The target was an antibiotic biosynthesis monooxygenase from Sphingomonadales.

Target sequence: MIIITGSASIAEESMAEALRIGCEHSARSRSEPGCISHNCYIDAEDRNVIRFYEQWQDMAAVQGHFAVPESQQFVGQINALADSPPKIELFRAEALDAPF

Starting nanobody, numbered sequentially along the chain: ELQLVESGGGLVQAGGSLTVSCAASGFTFDILLEGWSRQAPGKERELVAMISQDGSKFYADTVEGRFTISRDNAKNTLYLQMNSLKPEDTAMYYCVALERVEDDERTTIDFYWGQGTQVTVSG

Modelled complex:
């Protein structure tokens, strides 16, 4: 399983547009092959930060996701709206049994 | 570290043409996307054009048919050819790039911004 986290600091006047395109991006991404989850959030402690949390079956699904033209457009659009460089991180992950 | 330096901005009359360029320097091996954004006075920054690793291109509706993005891999330089320029194209033009950086357990996508080059369209 691959976990993707994303975040961007967005100026207050651009936050409504960032949320609109972010929610559209998440909704479109959830229908892609190998997408387990994809959601868009506002940081509860910083209302100028938009966050993404994604779960993908494998790296092939992630590569397919990054090749989607609409996903590339979204990344370029969010970068334009950001007031500092966005962050995207990918982790290889396994579900664990509860230790308790 | 990847550095982006724009050049070629200037003053041009409406209907004219101008090419801006972005030289990438540093040690970069896996650039996923490159592009141009712009910010006009008093407006939000907007995406203008992008080129992906496989050569696929995107243009904003406001510039499609007039602007052409291209890349010279030998010079590691990105170009934006702007034709049929309008006063509304007056803006600071920023080069942007996304680099994939990975280690054994995770990958980051790092975003790089240039300092910009001014394009002014008069008339």
């Amino acid at each position: 399983m691959i976990i993707i986290t994303g975040s961007a600091s967005i100026a207050e006047e651009s936050m409504a547009e960032a949320l609109r395109i972010g929610c559209e991006h998440s909704a479109r991404s959830r229908s892609e092959p190998g997408c387990i989850s994809h959601n868009c959030y506002i940081d509860a402690e910083d209302r100028n930060v938009i966050r993404f949390y994604e779960q993908w079956q494998d790296m092939a699904a992630v590569q397919g996701h990054f090749a989607v033209p609409e996903s590339q457009q979204f990344v370029g659009q969010i970068n334009a709206l950001a007031d500092s460089p966005p962050k995207i991180e990918l982790f290889r992950a396994e579900a664990l049994d509860a230790p308790f | 570290e990847l550095q982006l330096v724009e050049s070629g901005g200037g003053l041009v009359q409406a209907g004219g043409s101008l090419t801006v360029s972005c030289a990438a320097s540093g040690f970069t091996f896996d650039i996923l996307l490159e592009g141009w954004s712009r910010q006009a006075p008093g407006k939000e920054r907007e995406l203008v054009a992008m080129i992906s690793q496989d050569g696929s291109k995107f243009y904003a509706d406001t510039v499609e048919g007039r602007f052409t993005i291209s890349r010279d891999n030998a010079k590691n330089t990105l170009y934006l050819q702007m034709n049929s320029l309008k006063p509304e194209d007056t803006a600071m033009y920023y080069c942007v790039a996304l680099e994939r950086v990975e280690d054994d357990e995770r990958t980051t996508i790092d975003f790089y911004w240039g300092q910009g080059t001014q394009v002014t369209v008069s008339g």

All structures and changes in binding described here were predicted, not measured.

The first step was Leu98Trp, in the binder's CDR3, where leucine rested against target Val75. With the starting design as the baseline, the swap lowered predicted affinity and was dropped. Tryptophan reached target Gly76 and Asn79 as well as Val75, so the contacts did not explain the loss; its double ring may have been too bulky.

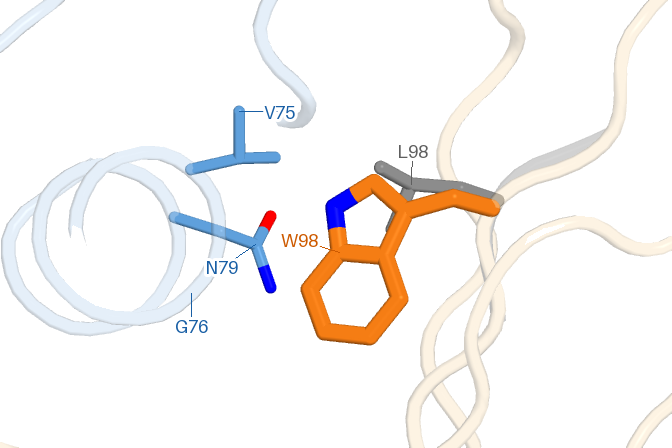
Leu98Trp beside target Val75, Gly76 and Asn79, with the old side chain gray, the new one orange and target residues blue. Dashes in these pictures mark polar contacts in a single prediction; the text counts only contacts that most of the models share.

Phe58His changed a CDR2 residue that lay against target Gln73. The variant seemed, as modelled, to bind about as strongly as the working design and was not kept. Histidine still met Gln73, suggesting that this spot tolerated a more polar ring.

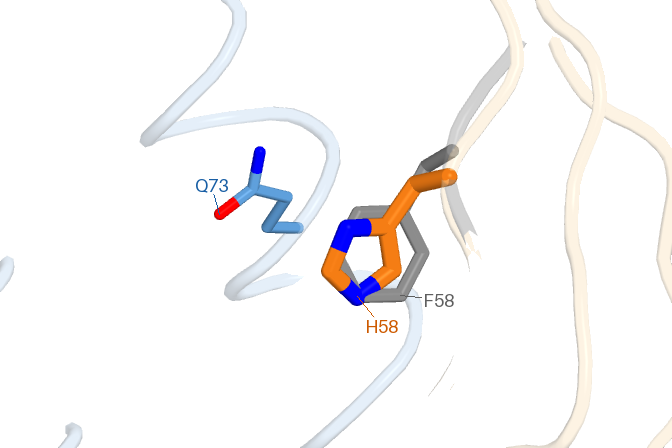
Phe58His beside target Gln73.

Leu33Tyr, Met50Val and Arg106Leu came together. Binder Leu33 (CDR1) and Met50 (CDR2) grazed the target helix around Gln72, while Arg106 (CDR3) formed a salt bridge with target Glu89. With these swaps, the complex was predicted to be far less stable. Tyr33 remained marginal, Val50 lost contact, and Leu106 lay against target Glu89 and Phe91. Losing the charge pair was a plausible cause, though not an isolated one.

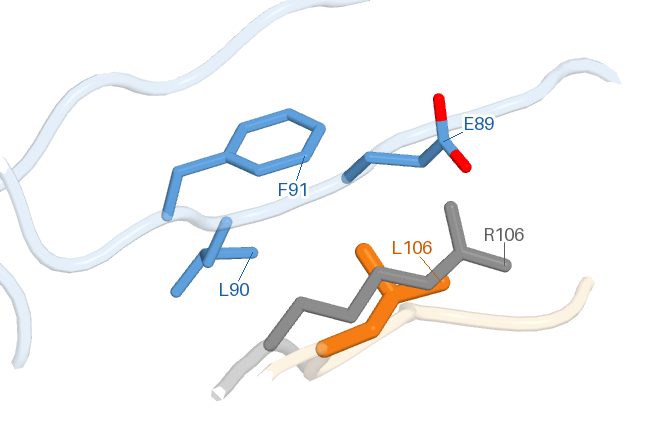
Arg106Leu beside target Glu89, Leu90 and Phe91.

Next came Thr108Arg, Ile109Leu and Phe111Val, all in CDR3. Thr108 brushed target Ile88 and Glu89. Ile109 touched target Phe66 and Ile88, with a backbone hydrogen bond to the latter, and Phe111 sat among target Val75, Asn79, Pro85, Pro86 and Ile88. All told, predicted binding was far weaker. The variant could not be placed reliably, so damage to this mostly hydrophobic fit could only be inferred.

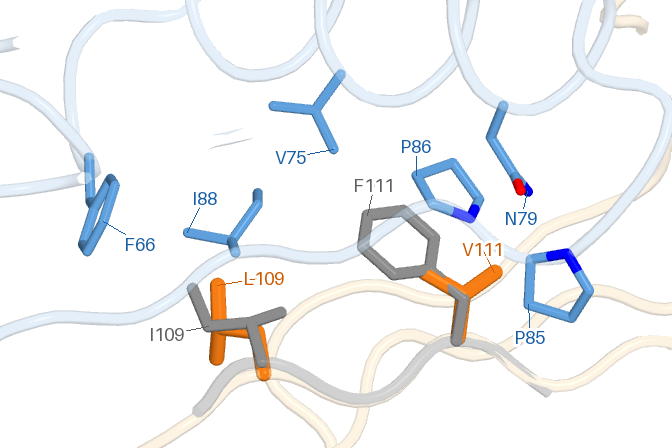
Phe111Val and Ile109Leu laid onto the earlier pose, near target Phe66, Val75 and Ile88.

Glu105Tyr, Ile109Lys and Phe111Val altered the same two hydrophobic residues, plus a CDR3 glutamate with no lasting target contact. Against the working design, they sharply lowered computed affinity. Again no dependable pose emerged. Burying a lysine charge and removing an aromatic ring could each have been costly.

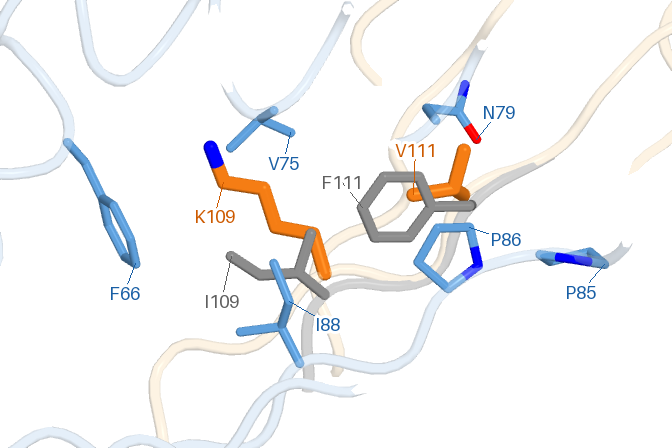
Phe111Val and Ile109Lys laid onto the earlier pose, near target Phe66, Val75 and Ile88.

Thr107Ile changed a CDR3 residue whose backbone was hydrogen-bonded to that of target Leu90. The variant appeared in the prediction to bind more strongly, and it became the working design. Isoleucine kept the bond and also packed against Leu90, probably adding hydrophobic burial to the existing strand pairing.

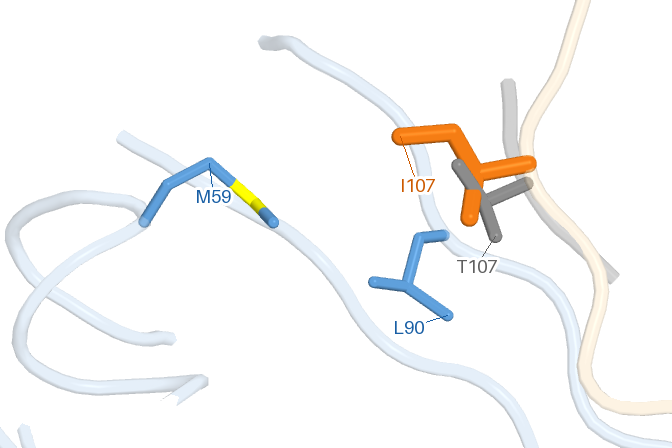
Thr107Ile beside target Met59 and Leu90.

Phe58Ile replaced the binder's ring next to target Gln73 with a branched side chain. With this swap, the complex was expected to be about as stable as before, and phenylalanine stayed. Isoleucine spanned target Pro69, Gln72 and Gln73, while binder Met50 traded target Gln73 for Gly76. The wider contact apparently brought no net benefit.

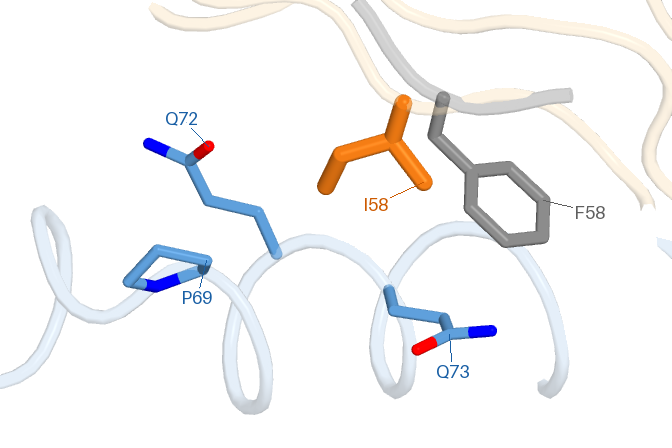
Phe58Ile beside target Pro69, Gln72 and Gln73.

Val96Thr, Thr108Ile and Phe111Met followed in CDR3. Val96 skimmed target Asn79, Thr108 skimmed the target strand, and Phe111 lay between that strand and the helix. Overall, the variant was predicted to bind much more weakly. Thr96 and Ile108 stayed peripheral, whereas Met111 lost target Pro85 and Ile88, hinting that a flexible chain could not stand in for the flat ring.

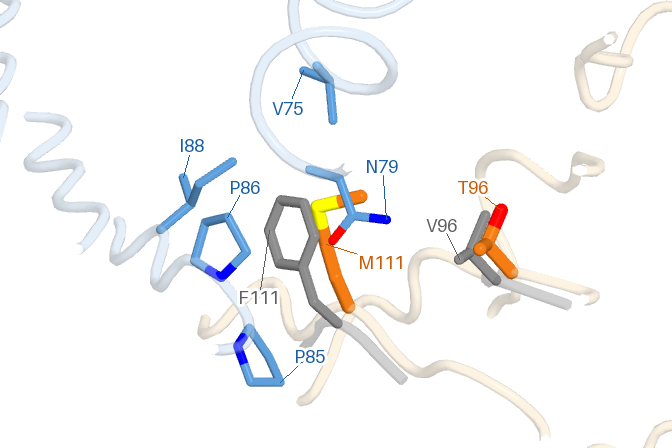
Phe111Met and Val96Thr near target Asn79, Pro85 and Ile88.

Val96Leu, Leu98Ala and Ile109Val changed the binder residues facing target Asn79, Val75 and the Phe66–Ile88 pair, respectively. Relative to the working design, predicted affinity fell steeply. Leu96 stayed marginal and Val109 kept its partners, but Ala98 no longer reached Val75. A gap there may have outweighed gains elsewhere, including a hydrogen bond from binder Ser52 to target Gln72.

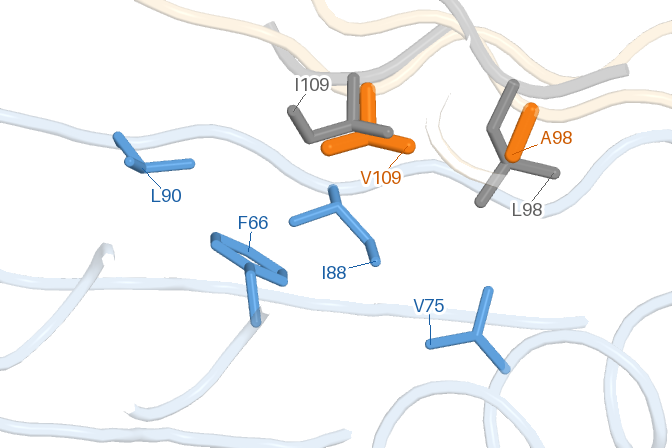
Ile109Val and Leu98Ala near target Phe66, Val75 and Ile88.

Ile109Val was then tried alone, at the residue touching target Phe66 and Ile88. The modelled variant seemed to bind less strongly than the working design. Valine kept its backbone bond and packing with Ile88 but this time missed Phe66, suggesting that isoleucine's extra carbon helped secure that contact.

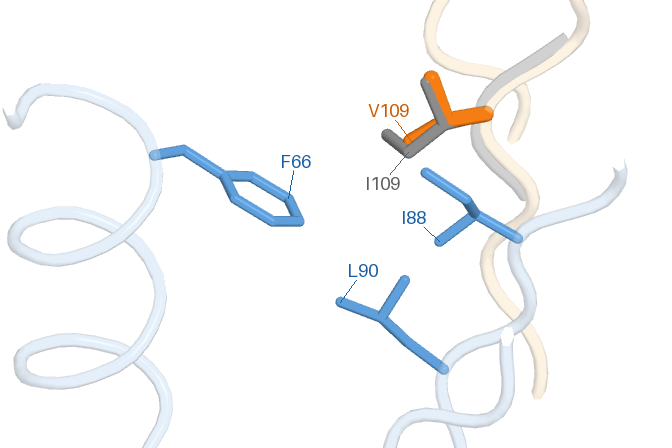
Ile109Val beside target Phe66, Ile88 and Leu90.

Another step combined Phe58Ile, Val101Ile and Thr108Arg. Phe58 met target Gln73, Val101 in CDR3 had no regular partner, and Thr108 brushed target Ile88 and Glu89. With all three, the computed complex was about as stable as before, and none was kept. Ile58 again spread to target Pro69 and Gln72, Ile101 stayed unengaged, and Arg108 remained peripheral, which probably explained why arginine was tolerated.

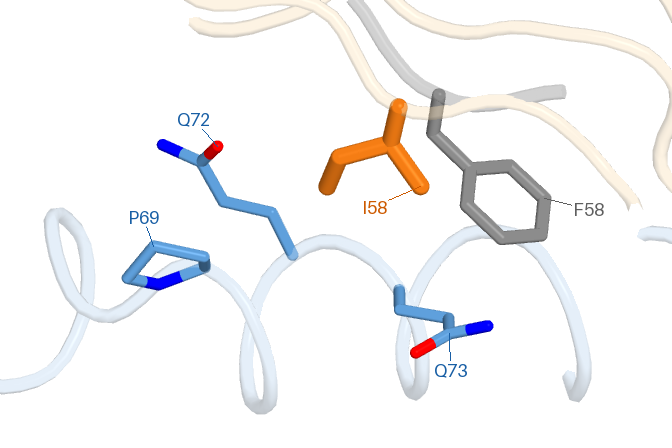
Phe58Ile with target Pro69, Gln72 and Gln73.

Ser52Asn, Arg106Tyr and Thr108Arg came next. In the working design's model, Ser52 (CDR2) only grazed target Gln72, Arg106 grazed target Glu89, and Thr108 lay lightly on the same strand. Altogether, the variant was predicted to bind far more weakly. Asn52 gained a hydrogen bond to Gln72, and Tyr106 settled against target Phe91. Losing arginine's charge near Glu89 may have mattered, although its faint contact here left that uncertain.

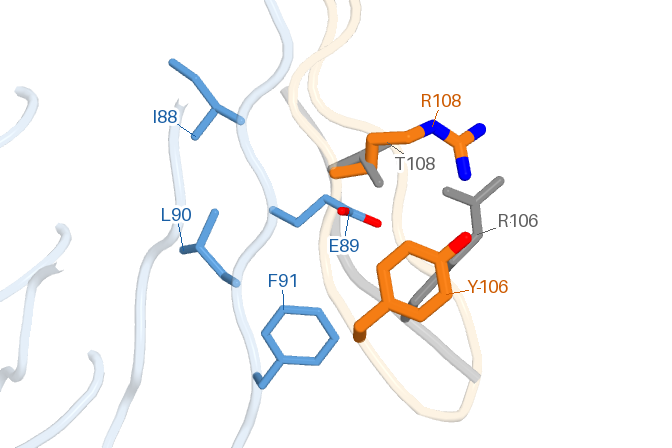
Arg106Tyr and Thr108Arg along target Ile88 to Phe91.

Leu33Met, Phe58Ile and Leu98Phe changed residues resting on the target helix at Gln72, Gln73 and Val75, respectively. Compared with the working design, they raised predicted affinity, and all three were carried forward. Met33 kept Gln72, Ile58 touched Gln72 and Gln73, and Phe98 covered target Val75, Gly76 and Asn79. Phenylalanine may have offered tryptophan's reach without its bulk, but its contribution was not isolated.

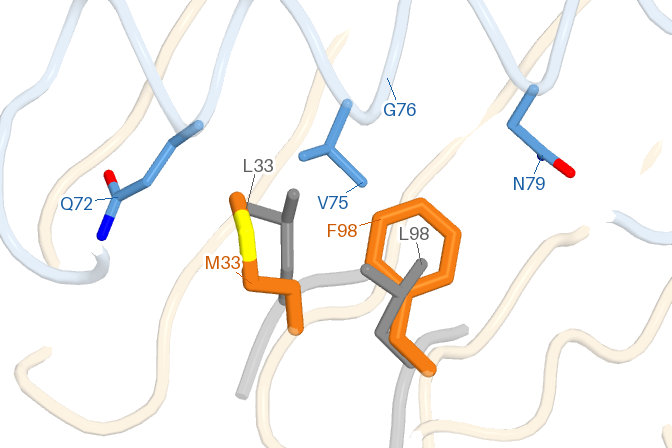
Leu98Phe and Leu33Met near target Gln72, Val75, Gly76 and Asn79.

Asp104Pro, Glu105Asp and Thr108Arg altered two CDR3 residues without lasting contacts and one that skimmed target Ile88 and Glu89. The variant appeared to bind more strongly in the prediction and became the working design. Pro104 stayed unengaged, Asp105 brushed target Phe91, and Arg108 remained peripheral. Elsewhere, binder Ile58 and Ile107 picked up packing against target Pro69 and Leu90, respectively. The swapped residues' contacts explained little; a stiffer or less negative loop may have helped.

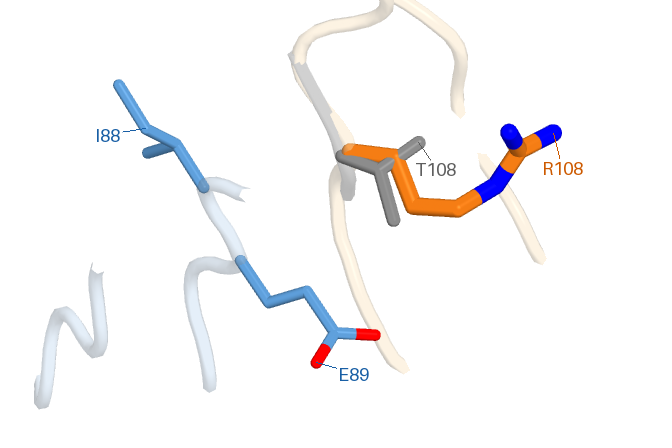
Thr108Arg beside target Ile88 and Glu89.

Ser52Asn, Phe98Leu and Arg106Tyr followed. Ser52 grazed target Gln72, Phe98 covered the helix around target Val75, and Arg106 now lay against target Phe91 while salt-bridged to Glu89. Given these swaps, the complex was expected to be much less stable. Asn52 hydrogen-bonded to Gln72, but Leu98 scarcely reached Val75 and Tyr106 kept only Phe91. Both losses probably contributed.

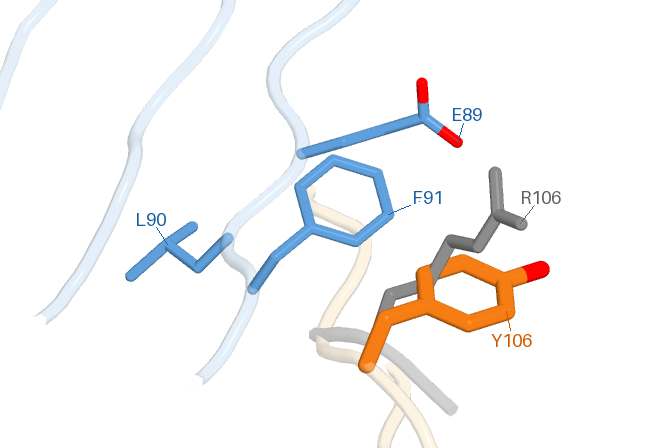
Arg106Tyr beside target Glu89, Leu90 and Phe91.

Ser52Tyr, Val96His and Arg106Tyr replaced two residues lightly touching target Gln72 and Asn79, along with the salt-bridging arginine. All told, computed binding was far weaker. Tyr52 packed against Gln72, His96 hydrogen-bonded to Asn79, and Tyr106 met target Glu89 and Phe91 without a charge pair. Binder Met33, Ile58 and Trp113 each lost a helix contact, so crowding may have compounded the missing bridge.

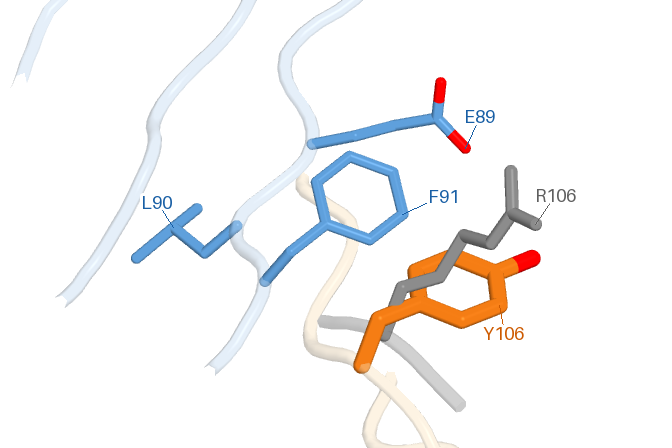
Arg106Tyr with target Glu89, Leu90 and Phe91.

Phe111Leu changed only the binder ring seated among target Val75, Asn79, Pro85, Pro86 and Ile88. With the working design as the baseline, it greatly lowered predicted affinity. Leucine retained just Asn79 and Pro86, and binder Ile58 and Ile107 also lost packing. Hydrophobic character alone seemed insufficient without the ring's size and shape.

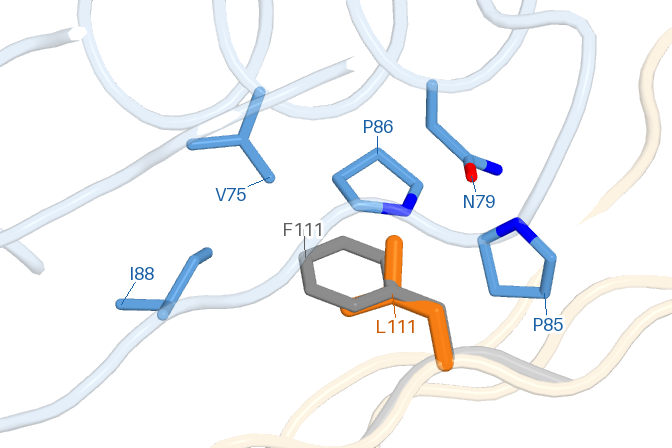
Phe111Leu among target Val75, Asn79, Pro85, Pro86 and Ile88.

Met33Leu, Phe98Leu and Arg106Gly changed the residues against target Gln72, the Val75 patch and the Glu89–Phe91 pair. The modelled variant seemed to bind much less strongly than the working design. Leu33 kept Gln72, Leu98 held only Val75, and Gly106 merely brushed target Leu90. The lost salt bridge and thinner helix coverage were the likely causes.

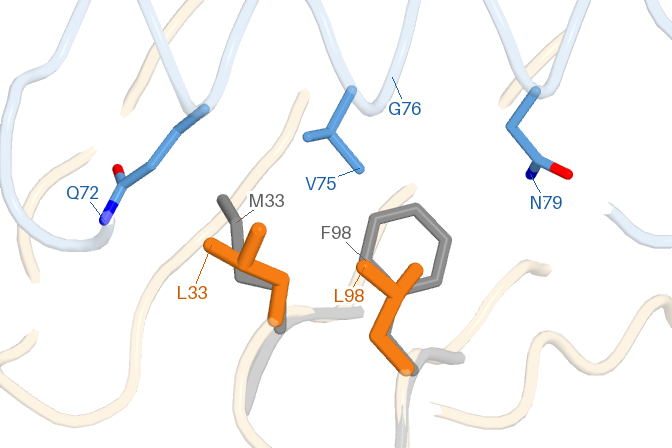
Phe98Leu and Met33Leu near target Gln72, Val75, Gly76 and Asn79.

The best design overall carried Leu33Met, Phe58Ile, Leu98Phe, Asp104Pro, Glu105Asp, Thr107Ile and Thr108Arg. It was predicted to bind far better than the starting nanobody, with a confidently modelled interface.

Final sequence: ELQLVESGGGLVQAGGSLTVSCAASGFTFDILMEGWSRQAPGKERELVAMISQDGSKIYADTVEGRFTISRDNAKNTLYLQMNSLKPEDTAMYYCVAFERVEDPDRIRIDFYWGQGTQVTVSG

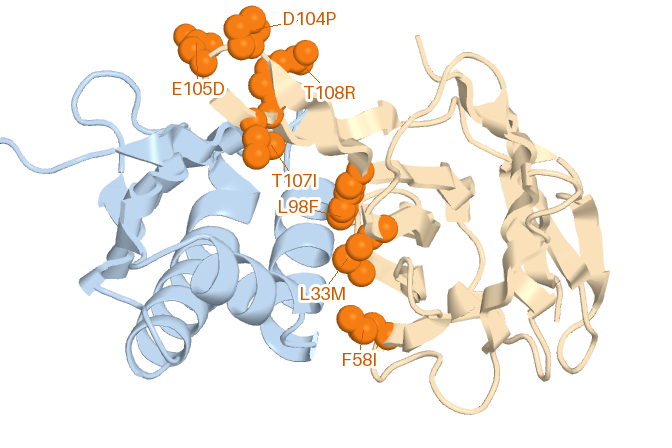
The final complex, with the target pale blue, the binder pale orange and side chains that differ from the start as orange spheres.

The predictions favored a binder whose CDR3 paired its backbone with target Ile88 and Leu90 and filled the space between that strand and the neighboring helix. On the binder, this meant phenylalanine at 111, isoleucine at 109 to reach target Phe66, and isoleucine at 107 to cover target Leu90. Arginine at 106, facing target Glu89, also appeared favored: every variant without it fared far worse, though each carried other swaps.

Along the helix, the preferred combination had phenylalanine at binder position 98 and methionine at 33, while 58 accepted phenylalanine, histidine or isoleucine. Binder Pro104, Asp105 and Arg108 helped as a group. Framework Glu44, Arg45, Leu47 and Trp113 also touched the target but were never varied. The predictions argued against replacing the ring at 111, shortening 109, removing the charge at 106 or putting tryptophan at 98, and new hydrogen bonds from 52 or 96 never rescued a variant that had given up Arg106.